# Side-chain replacements in an antibody Fv against a DUF6465 family protein

The target was a DUF6465 family protein from unclassified Butyrivibrio.

Target sequence: MAGKKSPATAPAKKADDLQASVELQYAGKSISYDDMVESARQYWTKDLGHKIDELKSLELYVKPEEDRVYYVANGKEVGSSTL

Starting heavy (HC) and light (LC) variable domains, each numbered sequentially: VH: DVQLQESGPSLVKPSQTLSLTCSVTGDSITHNPWSWIRKFPGNRLEYMGYVEVDGSTKYNPSLKSRISITRDTSKNQYYLDLNSVTTEDTATYYCANVPGDYWGQGTLVTVSA VL: DIVLTQSPATLSVTPGNSVSLSCRASQSIDDYLHWYQQKSHESPRLLIKAADTLLSGIPSRFSGSGSGTDFTLSINSVETEDFGMYFCQQRDSWPWTFGGGTKLEIK

The two are predicted to dock like this:
Amino acid sequence: MAGKKSPATAPAKKADDLQASVELQYAGKSISYDDMVESARQYWTKDLGHKIDELKSLELYVKPEEDRVYYVANGKEVGSSTL
Amino acid sequence: DVQLQESGPSLVKPSQTLSLTCSVTGDSITHNPWSWIRKFPGNRLEYMGYVEVDGSTKYNPSLKSRISITRDTSKNQYYLDLNSVTTEDTATYYCANVPGDYWGQGTLVTVSA
Amino acid sequence: DIVLTQSPATLSVTPGNSVSLSCRASQSIDDYLHWYQQKSHESPRLLIKAADTLLSGIPSRFSGSGSGTDFTLSINSVETEDFGMYFCQQRDSWPWTFGGGTKLEIK
């Protein structure tokens, strides 16, 4: 984890002046929207060896019952990692 | 624990196709992209190519159209086919996941008349 | 293709001393550099991802640094199990390429 994220940088969607945040809490864990996006960026770059500017779209499928997040990058499944 | 094991012939004649199998246990091959890497005599490593989760492939241009990497998800195996081999293809062949944290033990393939 | 030049080719060290291994890229690769260890008759073992990220289970005496073209793998207080080959690999541009290796041997 790069460990340099800020919660203030994690709006979930474009909305009229709305500032929002998301915190996933389960099994004693607390994982922010920013944490999940950063994990995907780390997976894309550090694990797969791709460039950050090649990541044009990202969808995360979070499965707490499996303790995993599955990544879809640029419309394609690219793998998963542990939450 | 994820484990990878290469299998296939140790001796191949020039002009034949080198065919290797990687058997994966401990995780589904649909969870990661998977690669083949080889090490030539003299300690030179070459990243041969990989198959992505969606089944698409990326190959080292040095191998041109000689290489094919395929999968059988029902057997949890993936494969290397390298056609038209020469003695210059003599190497130890490794399977690995693309992140690079799981490797097979490697298998030496000698190409000799 | 991006060429990675590793130096020295061979490094002799007495256990307990510290060493640094160099990897230099022919063009900037930002931090897209991995370090592997390979002992005799074993497969490569990934030590460090993206220049400085130590993998789980790798002893903390290993560390990596650098960005751009110049990268260093450091081993603080070398132990006898550390002897073997060390390779860098870039993942900036396809095809991904490896350096020629540094042999770490007992002095």

All structures were computed, and each replacement's effect was inferred from the predicted interface rather than measured.

## Design 1: HC T57A

HC T57A, in CDR-H2, was predicted to bind better than the starting design and became the baseline. Neither threonine nor alanine touched the target consistently, so the benefit was probably indirect. HC Asp27 gained a salt bridge with target Arg68, while HC His31 gained hydrogen bonds to target Tyr70 and, backbone to backbone, Ser80.

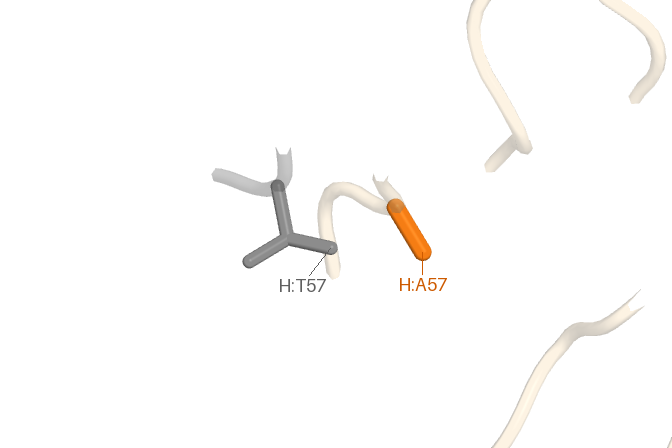
HC T57A, with the old side chain gray and the new one orange; target residues, blue in close-ups, are too distant to appear. Each close-up shows one of several predicted models, with close polar atoms joined by dashes; some don't hold up in repeat predictions, and the text doesn't count them.

## Design 2: LC A50V

With LC A50V, in CDR-L2, the modelled interface deteriorated sharply. Alanine had packed against Lys46 of the target helix, whereas the variant could not be placed reliably. A branched side chain may have been too bulky there.

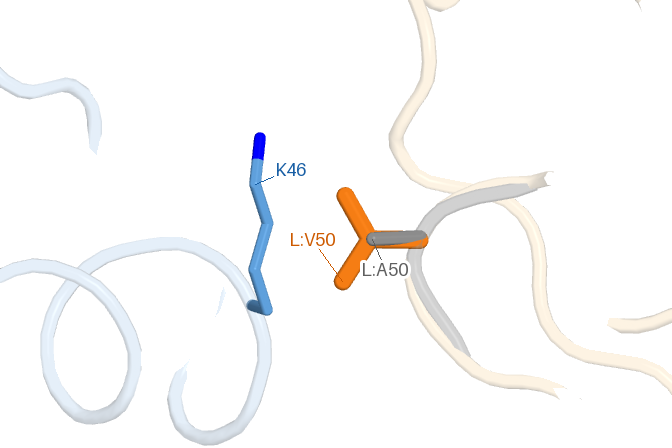
LC A50V laid onto the earlier pose, with target Lys46.

## Design 3: HC D54Q/LC K49L

HC D54Q/LC K49L was predicted to bind much worse. HC Asp54 in CDR-H2 had formed a salt bridge with target Lys76, as had framework LC Lys49 with target Asp47. Both replacements removed a complementary charge and no dependable pose emerged, but their individual effects could not be separated.

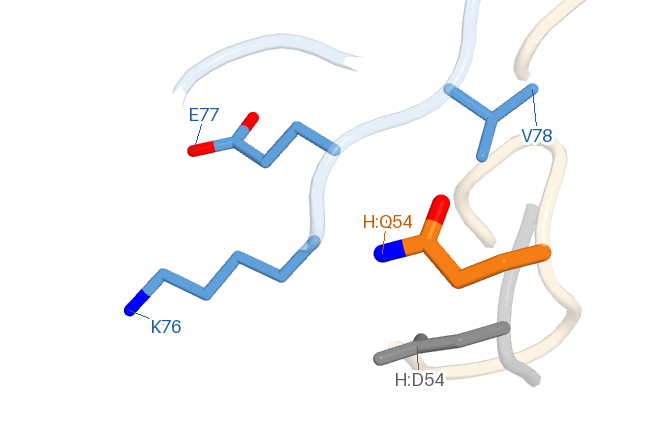
HC D54Q with target Lys76, Glu77 and Val78.

## Design 4: HC P99A

HC P99A, in CDR-H3, was predicted to diminish binding greatly. Proline had rested against target Tyr43 and Asp47, while alanine, perhaps too small, made no lasting contact. Other losses included the salt bridge between LC Asp31 and target Lys46.

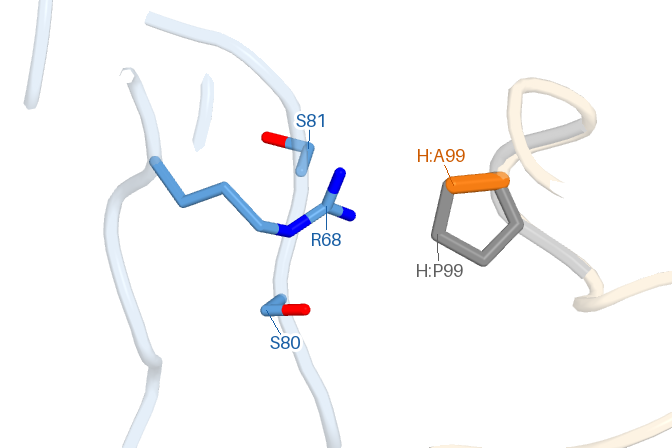
HC P99A, the old binder laid onto the new pose, with target Arg68, Ser80 and Ser81.

## Design 5: LC Y32M

The modelled interface deteriorated with LC Y32M, in CDR-L1. Tyrosine had packed against target Thr45 and Gly49 and hydrogen-bonded to the backbone of His50, in the loop after the helix. Methionine kept only the Gly49 contact, and a new hydrogen bond from HC Asn32 to the target Ser80 backbone apparently did not compensate.

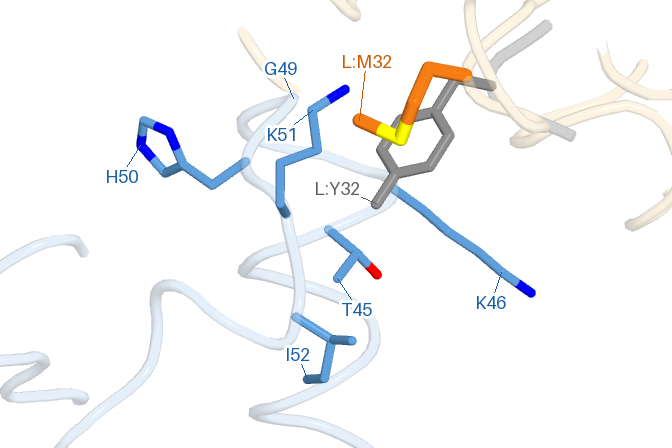
LC Y32M with target Thr45, Gly49, His50 and neighbors.

## Design 6: HC P33V/LC A50V

HC P33V/LC A50V was predicted to bind far worse. HC Pro33 in CDR-H1 had contacted target Leu48, and LC Ala50 target Lys46, but the variant had no reliable binding position. Because LC A50V had done this alone, the effect of HC P33V remained unknown.

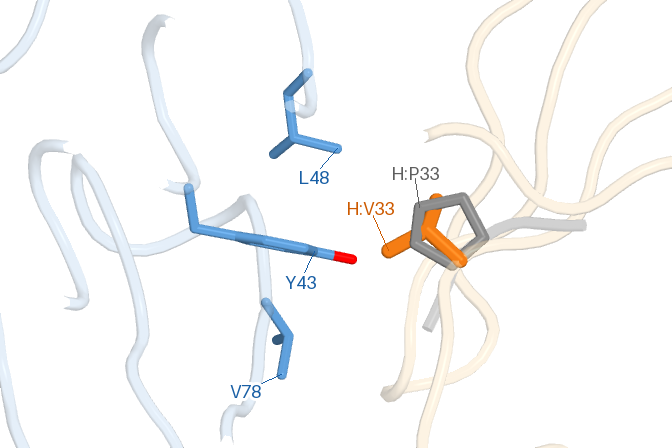
HC P33V with target Tyr43, Leu48 and Val78.

## Design 7: HC P99K

HC P99K was predicted to boost binding and joined HC T57A in the baseline. Lysine kept proline's packing against target Asp47 but not Tyr43, and HC Asn32 gained hydrogen bonds to the side chain and backbone of target Ser80. A positive charge near Asp47 may have helped, although no salt bridge appeared.

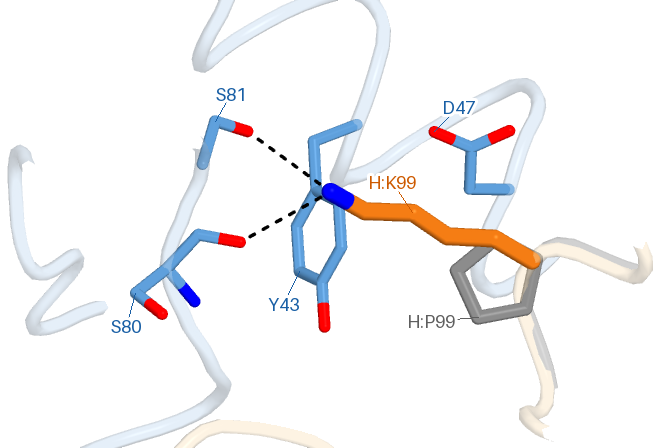
HC P99K with target Tyr43, Asp47, Ser80 and Ser81.

## Design 8: LC Y32F

LC Y32F was predicted to bind worse than the new baseline. Phenylalanine still lay against target Thr45 but lost the Gly49 contact and the hydrogen bond to the His50 backbone. Since only the hydroxyl had been removed, that group appeared to matter.

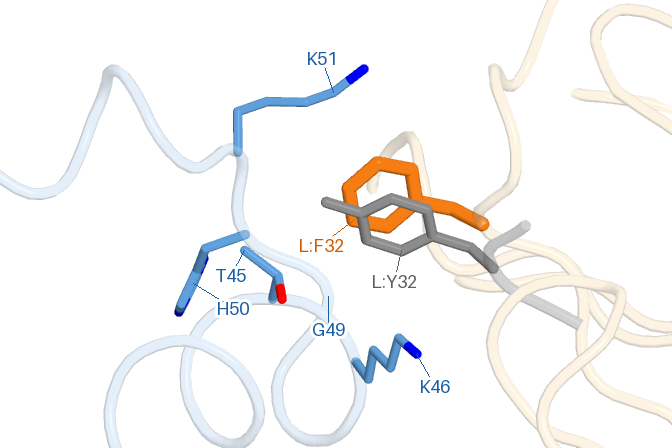
LC Y32F with target Thr45, Gly49, His50 and neighbors.

## Design 9: HC K99G

HC K99G caused the modelled interface to deteriorate severely, leaving no trustworthy pose. Glycine offered no side chain to replace lysine against target Asp47 and may also have loosened CDR-H3.

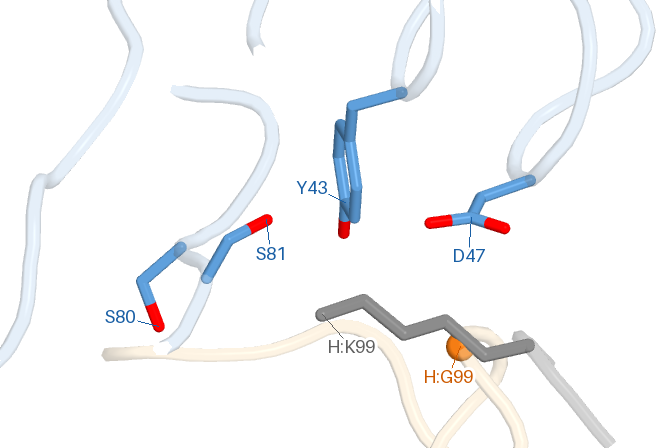
HC K99G with target Tyr43, Asp47, Ser80 and Ser81.

## Design 10: HC K99Y

HC K99Y was predicted to diminish binding drastically. Lysine had packed against target Asp47, but the tyrosine variant could not be positioned with confidence. The site seemed to need some bulk, as proline and lysine supplied, without accommodating a large aromatic ring.

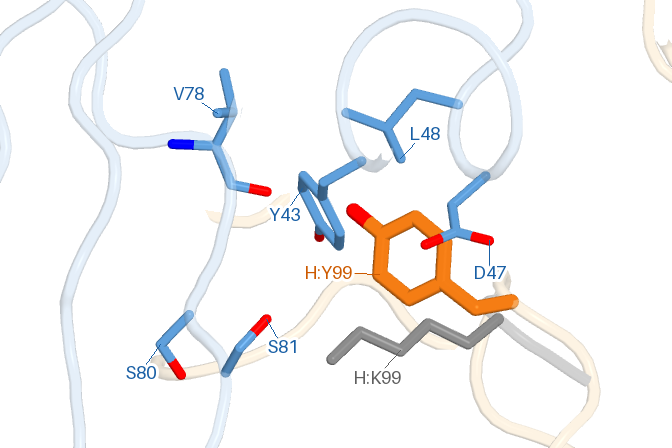
HC K99Y laid onto the earlier pose, with target Tyr43, Asp47, Leu48 and neighbors.

## Design 11: HC D54P

Predicted binding was essentially unchanged by HC D54P, and the baseline kept aspartate. Proline still packed against target Lys76 without the salt bridge, and HC Asn32 lost a hydrogen bond to target Tyr43. The charge pair with Lys76 therefore looked dispensable, at least with proline in place.

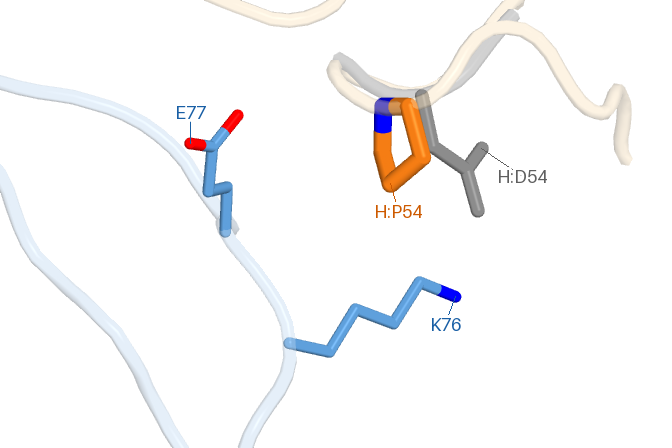
HC D54P with target Lys76 and Glu77.

## Design 12: LC R91P

With LC R91P, in CDR-L3, the Fv was predicted to bind much worse. Arginine had hydrogen-bonded to the backbone of target Asp47, near the end of the helix. Proline, which cannot donate a hydrogen bond, only grazed target Lys46 and Gly49. It may also have distorted the loop, since LC Asp92 lost its backbone hydrogen bond to target Lys51.

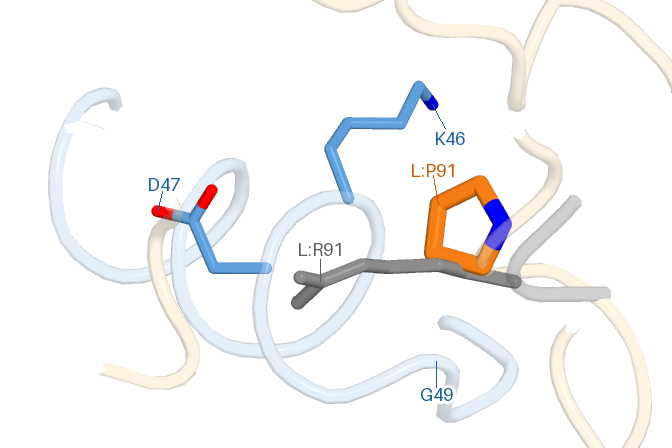
LC R91P with target Lys46, Asp47 and Gly49.

## Design 13: LC H34F

LC H34F, in CDR-L1, was predicted to diminish binding. Phenylalanine packed against target Lys46, which histidine had only brushed in the baseline, while HC Asn32 lost a hydrogen bond to target Ser80. These contacts did not clearly explain the result.

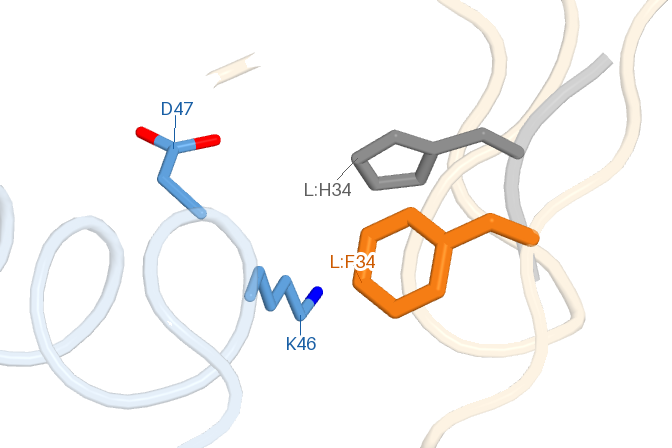
LC H34F with target Lys46 and Asp47.

## Design 14: HC H31Y/V53F

The modelled interface deteriorated markedly with HC H31Y/V53F. HC Tyr31 in CDR-H1 kept contact with target Tyr70 and Ser80 but lost histidine's packing on Arg68 and hydrogen bonds to Arg68 and Tyr70. HC Phe53 in CDR-H2 extended valine's packing on target Glu77 and Val78 to Gly79. HC Asn32 also lost its hydrogen bonds to target Tyr43 and Ser80. The larger rings may have disturbed polar contacts along the target's strands, though neither replacement was tested alone.

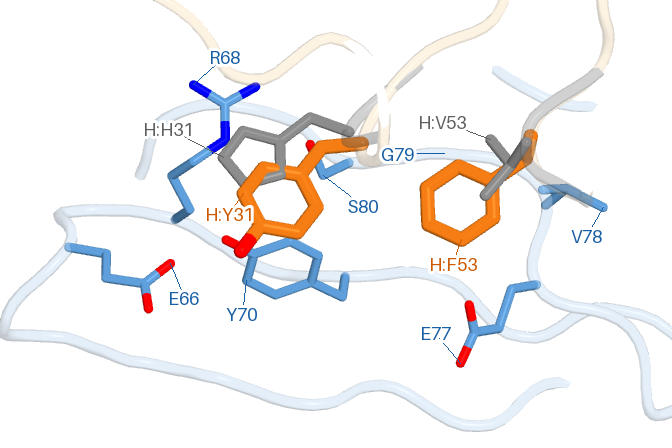
HC H31Y/V53F with target Arg68, Tyr70, Glu77, Val78, Gly79 and neighbors.

## Design 15: LC Y32M

LC Y32M, now on the baseline containing HC Lys99, was again predicted to bind worse. Methionine preserved tyrosine's packing on both target Thr45 and Gly49, but not the hydrogen bond to His50. Hydrogen bonds from HC Asn32 to target Ser80 and from LC Asp92 to target Lys51 also disappeared. Packing alone seemed insufficient.

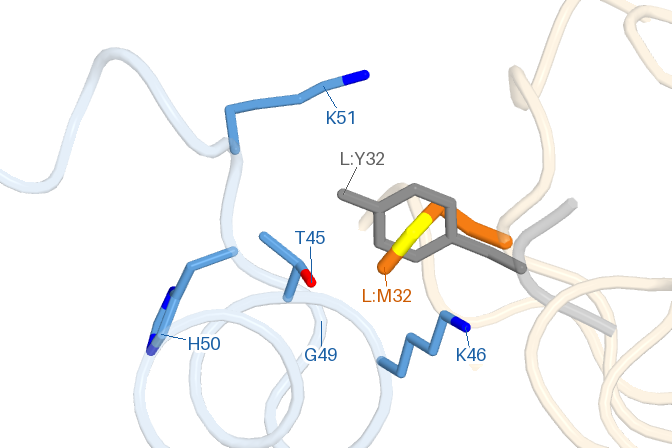
LC Y32M with target Thr45, Lys46, Gly49, His50 and Lys51.

## Design 16: LC Y32L

Under LC Y32L, the modelled interface deteriorated. Leucine contacted target Lys46 instead of Thr45 and Gly49, and hydrogen bonds from HC Asn32 to target Tyr43 and from LC Asp92 to target Lys51 were lost. Like methionine and phenylalanine, leucine could not supply tyrosine's hydrogen bond to target His50, a plausible common cause.

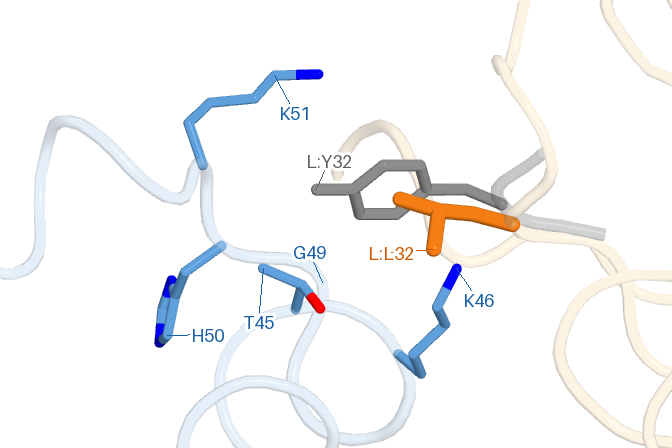
LC Y32L with target Thr45, Lys46, Gly49, His50 and Lys51.

## Design 17: HC D27L/N32D

HC D27L/N32D, both in CDR-H1, was predicted to boost binding and became the baseline. HC Leu27 packed against target Arg68 in place of the salt bridge. HC Asp32 kept asparagine's hydrogen bonds to target Ser80, gave up the one to Tyr43, and packed on Gly79 and Ser80.

HC His31 gained a hydrogen bond to target Glu77 while losing its Arg68 packing, its Tyr70 hydrogen bond and its backbone pairing with Ser80. LC Tyr32 and His34 gained packing on target Lys46. A closer fit may have outweighed the losses, but neither replacement could be credited individually.

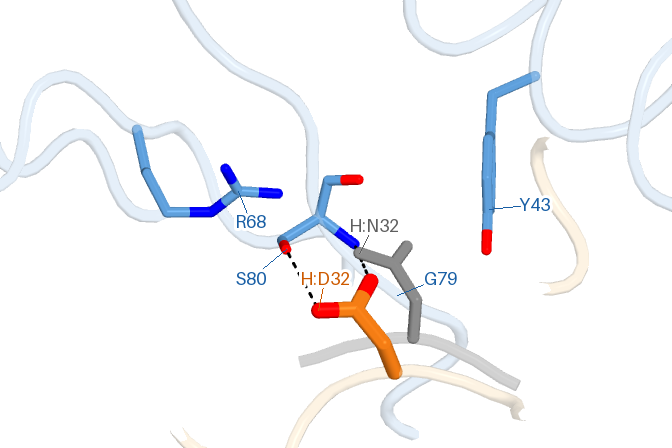
HC N32D with target Tyr43, Arg68, Gly79 and Ser80.

## Final design and target preferences

The best design carried HC D27L/N32D/T57A/P99K with an unchanged LC. Its interface was modelled with confidence, and it was predicted to bind far better than the starting Fv.

Final sequences: VH: DVQLQESGPSLVKPSQTLSLTCSVTGLSITHDPWSWIRKFPGNRLEYMGYVEVDGSAKYNPSLKSRISITRDTSKNQYYLDLNSVTTEDTATYYCANVKGDYWGQGTLVTVSA VL: DIVLTQSPATLSVTPGNSVSLSCRASQSIDDYLHWYQQKSHESPRLLIKAADTLLSGIPSRFSGSGSGTDFTLSINSVETEDFGMYFCQQRDSWPWTFGGGTKLEIK

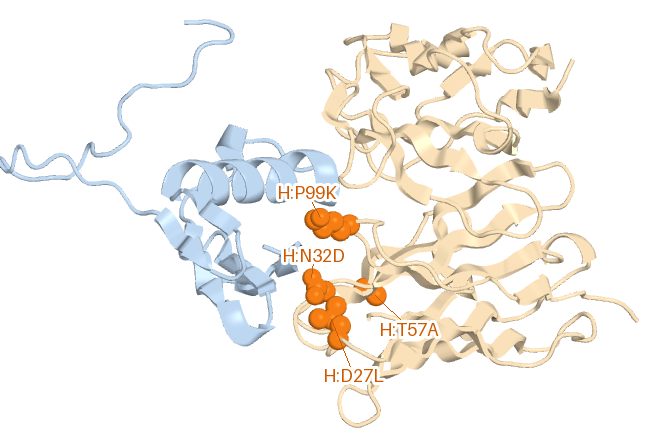
The final complex, with the target pale blue, the binder pale orange and side chains differing from the start as orange spheres.

Along the target's helix and following loop, the predictions favored a small residue at LC 50 against Lys46, LC Arg91 bonding to the Asp47 backbone, LC Tyr32 bonding to the His50 backbone, and histidine over phenylalanine at LC 34. Lysine was preferred at HC 99, where it finally packed on target Tyr43. LC Asp31, Lys49 and Asp92 paired with target Lys46, Asp47 and Lys51, respectively, and LC Trp96 covered target Leu48, although none was tested alone.

Along the target's strands, the favored combination placed HC Leu27 against Arg68, HC His31 against Tyr70 and Glu77, HC Val53 on Glu77 and Val78, and a short hydrogen-bonding side chain at HC 32 beside Ser80. HC 54 accepted aspartate or proline against target Lys76.

The predictions disfavored valine at LC 50, proline at LC 91, nonpolar substitutes for LC Tyr32, very small or aromatic residues at HC 99, and the combinations HC H31Y/V53F and HC D54Q/LC K49L.